Redesigning a nanobody against a phage tail assembly protein

The starting design was a nanobody, numbered here sequentially, set against a largely helical site on a phage tail assembly protein from Burkholderiales. All structures and binding outcomes were computed, not measured.

Target: MEPITHTLKHPVELKNKDGDVIETITELQLKRFKGADIRAIGNAKSKGEGEMMAVMISRSAGIPPSTFDQLDGEDVTEVGVLVAGFIGGALQIGVT

Starting design: QVQLVESGGGPVEAGGSLRLSCAASGRTDSILLMAWFRQAPGKEREFLSVLPLFFGLPSIADSVKGRFTMSRDPAKITVYLQMNGLKPEDTAVYYCAASREGPKSLADIYEAMKDWGQGTQVTVSS

The binder's L33, V50, P52 and L106, drawn from all three CDR loops, gathered around target V81. Its F55 lay against target M52, M53, M56, G80 and A84, while its framework residues K65 and R72 formed salt bridges with target E74 and E49, respectively.

Introducing P58A was predicted to make the complex more stable. Both proline and alanine only grazed target T77, but binder F54 gained contact with target I87 and L91, and binder L57 with target M53. Removing the rigid proline may have let CDR2 settle differently. This variant became the working design.

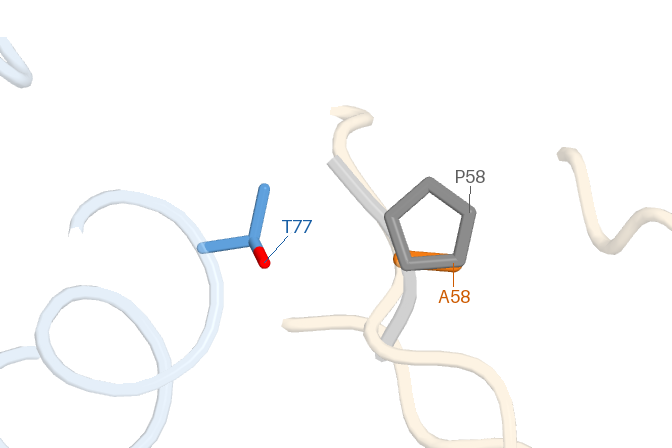
P58A beside target T77, with the old side chain gray, the new one orange and target residues blue. In every panel, a dashed line is a polar contact in that particular model; the text goes by what most predictions agree on, which may be fewer bonds.

With V50F, P103W and K104I installed, the nanobody was predicted to bind far worse. Binder V50 had rested on target V81, and P103 and K104 had skimmed the surface around target I4. The new aromatic rings may have been too bulky, but the variant had no reliable pose to confirm this and was discarded.

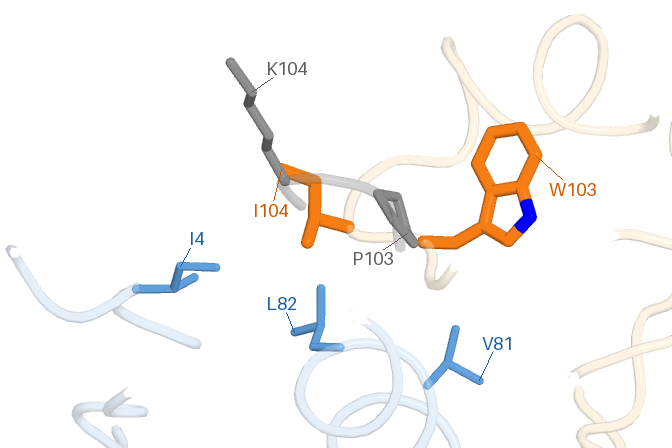
P103W and K104I with target I4, V81 and L82.

G56N, K104L and S105N were expected to weaken binding. Binder G56 had made a backbone hydrogen bond to target E49, which asparagine lost, perhaps because glycine allows backbone shapes that other residues resist. The two CDR3 replacements made only glancing contacts. The working design stood.

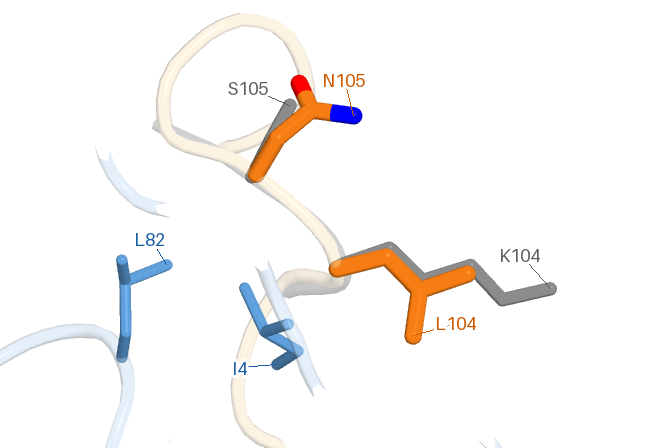
K104L and S105N near target I4 and L82.

The predicted consequence of P52V, F55L and L106M was a gain in binding. Valine kept the contacts with target V81 and A84, and methionine those with target E78, V81 and L82. Leucine stayed on target M53 and M56, while binder F54 gained target M56 and A84 but lost L91. A smaller residue at 55 may have made room for the neighboring ring, though no substitution was tested alone. All three were kept.

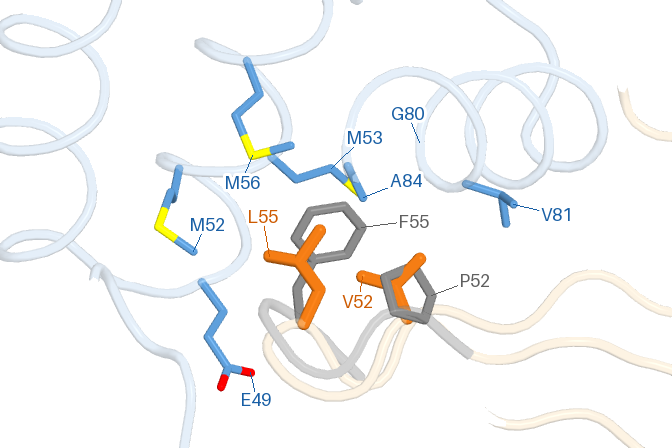
F55L and P52V among target E49, M52, M53, M56, G80, V81 and A84.

The next variant carried L32Y, F54R and S59M, and its modelled hold on the target was far looser. Binder F54 had lain on target M52, M56 and A84, whereas arginine met Q92 instead, and binder L55 lost target M53 and M56. Tyrosine shifted from target A84 to G88, and methionine reached target E78. A charged side chain probably suited the nonpolar patch poorly. None was retained.

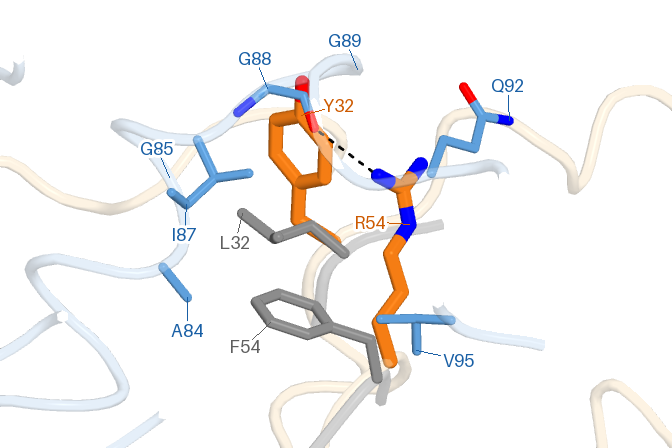
F54R and L32Y with target A84, G85, I87, G88, G89, Q92 and V95.

Given K104R alone, the complex was predicted to be about as stable as before. Arginine kept the positive charge and reached target M1, E2 and P3, but only brushed them, which apparently added little. The working design kept its lysine.

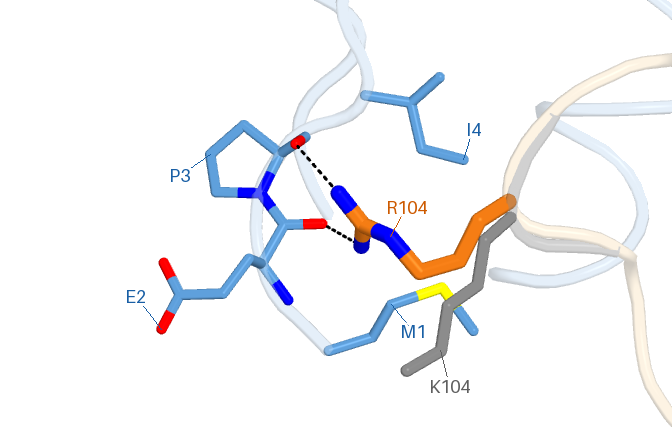
K104R near target M1, E2, P3 and I4.

With L33H, L57S and K104R together, the nanobody was predicted to be a superior binder. Histidine preserved the packing on target V81 and added a hydrogen bond to its backbone. Serine kept target M53 but gave up T77 and G80, and arginine now hydrogen-bonded to the backbone of target E2 and P3. Since K104R alone had been neutral, the gain presumably required at least one of its companions. This became the working design.

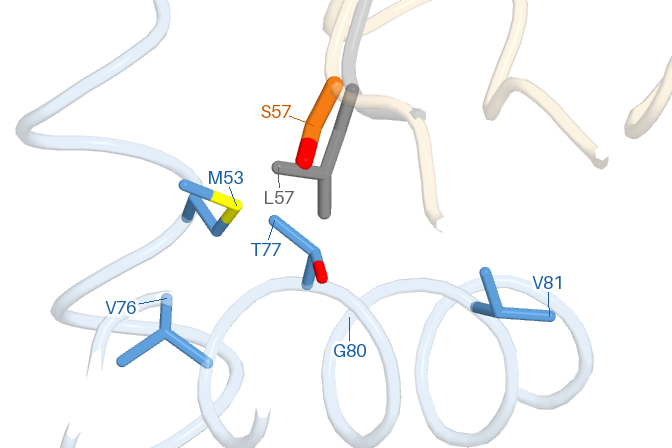
L57S with target M53, V76, T77, G80 and V81.

L32T, P103R and R104Y were expected to weaken binding severely. They removed a leucine lying on target L91, a proline that may have stiffened CDR3, and the arginine bonded to the target backbone. No dependable pose emerged to separate these effects, and the variant was dropped.

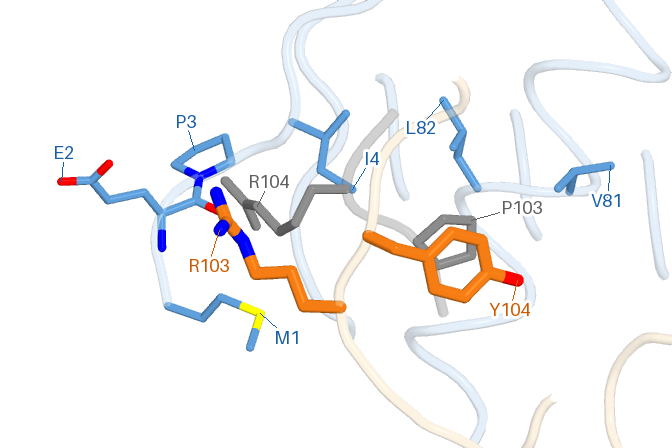
P103R and R104Y laid onto the earlier pose, with target M1, E2, P3, I4, V81 and L82.

R100K made essentially no difference to predicted binding. Neither side chain touched the target consistently, and the charge was conserved. The working design retained arginine.

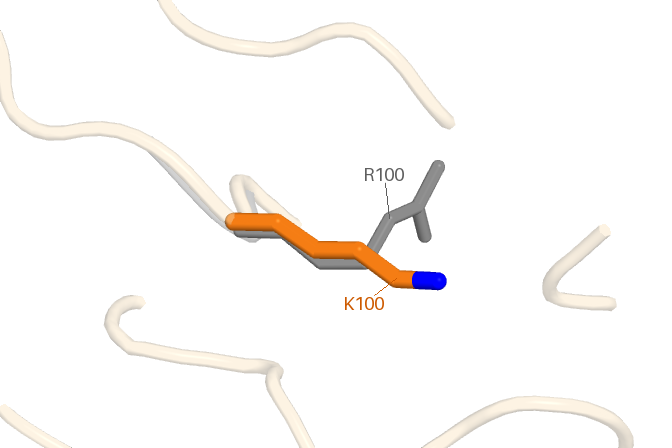
R100K, with no target residue close enough to draw.

After L32I, S59G and R104F, the computed grip was much looser. Isoleucine sat on target A84 and G88 instead of L91, and glycine barely reached target T77. Phenylalanine met target I4 but could not supply arginine's hydrogen bonds. Binder D62 also lost a salt bridge with target K9, suggesting a wider shift. The set was rejected.

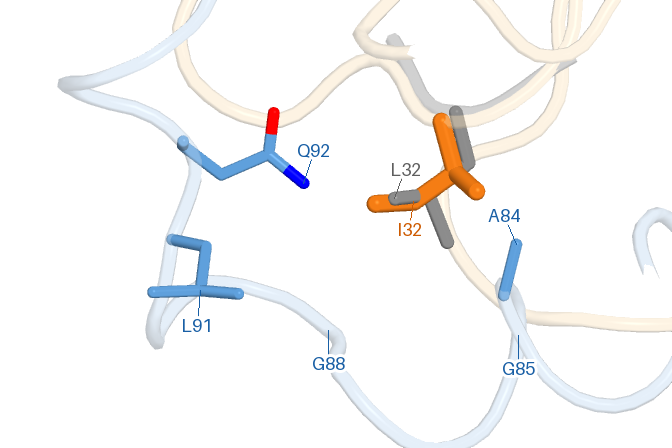
L32I with target A84, G85, G88, L91 and Q92.

A complex containing V52A, L55F and R104D was predicted to be far less stable. Alanine offered less surface to target V81 and A84, phenylalanine restored bulk beside target M52 and M53, and aspartate put a negative charge near target E2. Without a credible pose these explanations remained conjectural, and the working design stood.

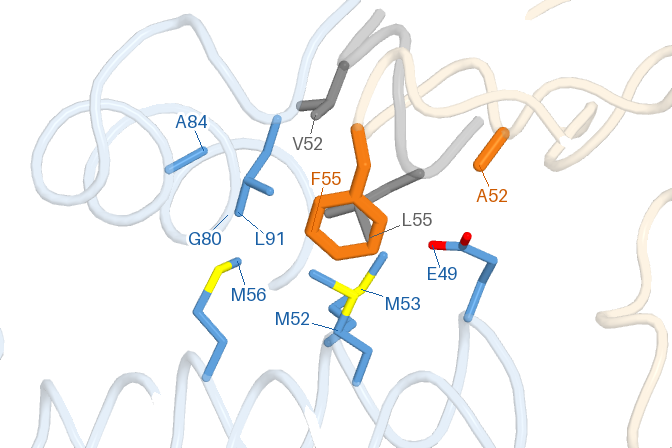
L55F and V52A with target E49, M52, M53, M56, G80, A84 and L91.

With V50K, F54L and S59Y in place, the nanobody was predicted to be a much inferior binder. Lysine brought charge to a position facing target V81, leucine replaced a ring spanning target M52, M56, A84, I87 and T96, and tyrosine added bulk near target T77. Any of these might have interfered, but the pose was too uncertain to tell. None was kept.

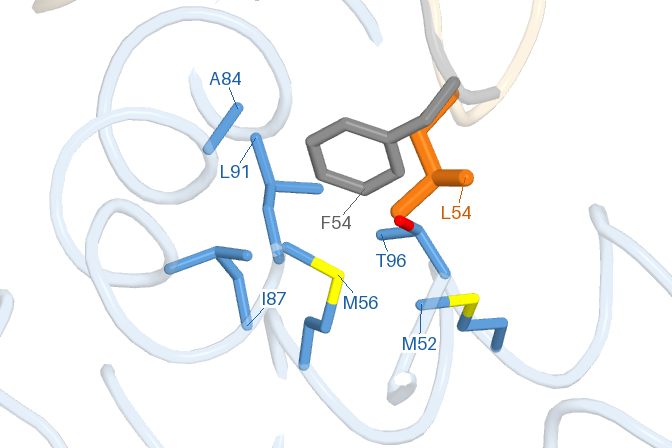
F54L laid onto the earlier pose, with target M52, M56, A84, I87, L91 and T96.

D29N, S30H and P103Y were expected to reduce binding sharply. Asparagine remained peripheral, histidine formed a backbone hydrogen bond with target Q92, and tyrosine pressed on target V81 and L82, which proline had only grazed. These added contacts did not explain the decline. The variant was set aside.

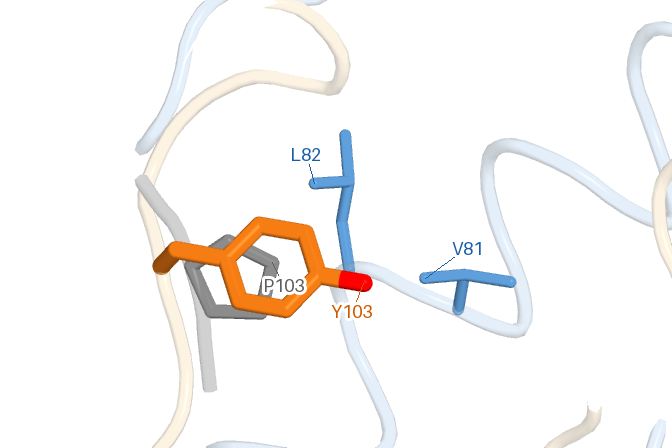
P103Y beside target V81 and L82.

S30D, E111D and A112V brought a predicted gain in binding. Aspartate 30 came into light contact with target L91 and Q92, while binder positions 111 and 112 had no consistent contact before or after. The contacts offered little explanation, but all three joined the working design.

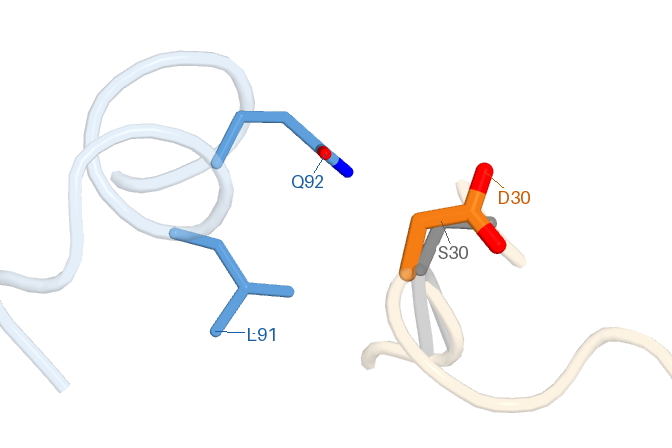
S30D near target L91 and Q92.

V50I, L55K and S57R left the modelled hold far looser. Isoleucine enlarged the side chain facing target V81, and two positive charges replaced residues lying on the target's methionines. Burying charge there would probably be costly, although no trustworthy pose was obtained. The working design was unchanged.

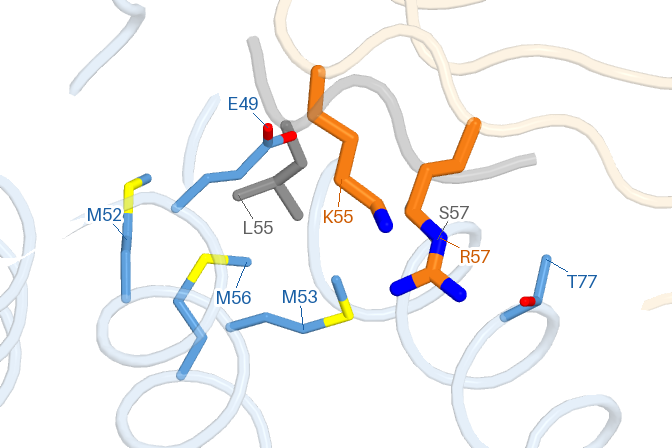
L55K and S57R with target E49, M52, M53, M56 and T77.

With D29Y, D30Y and G102P, the complex was predicted to be much less stable. Both aspartates had brushed target L91 and Q92, and of the tyrosines only Y29 still grazed L91. Proline met target G85, but binder R104 lost its hydrogen bond to target P3, perhaps because CDR3 was reshaped. These substitutions were not adopted.

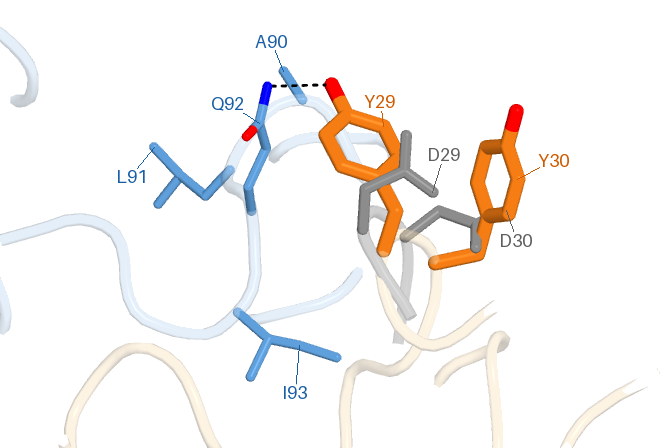
D29Y and D30Y near target A90, L91, Q92 and I93.

The best design therefore carried S30D, L33H, P52V, F55L, L57S, P58A, K104R, L106M, E111D and A112V. It had a confidently modelled interface and was predicted to bind far better than the starting design.

Final design: QVQLVESGGGPVEAGGSLRLSCAASGRTDDILHMAWFRQAPGKEREFLSVLVLFLGSASIADSVKGRFTMSRDPAKITVYLQMNGLKPEDTAVYYCAASREGPRSMADIYDVMKDWGQGTQVTVSS

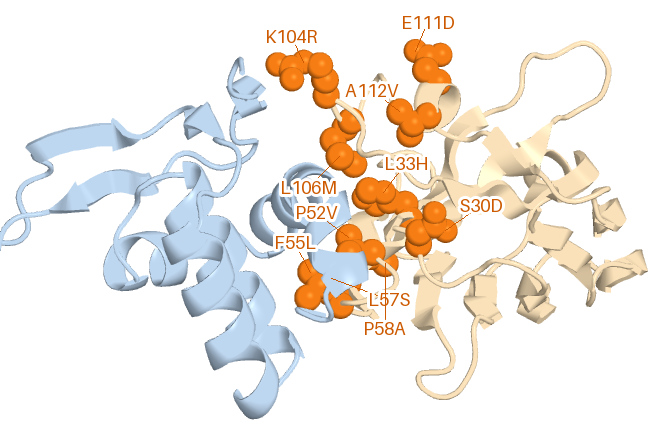
The final complex, with the target pale blue, the binder pale orange and substituted side chains as orange spheres.

The predictions favored close nonpolar cover of two neighboring target surfaces. Around target V81, the binder used valines at 50 and 52, methionine at 106, and a histidine at 33 that both packed and hydrogen-bonded. Across target M52, M53 and M56, it used phenylalanine at 54 and leucine at 55, with small residues at 57 and 58. At the rim, binder R104 bonded to the backbone of target P3, and binder D62, K65 and R72 paired with target K9, E74 and E49, respectively.

The predictions disfavored variants that put charge at binder positions 50, 54 or 55, enlarged V50, replaced L32, G56, S59 or P103, or lacked a positive side chain at 104. Those substitutions always came in groups, so each is a caution and not an isolated cause.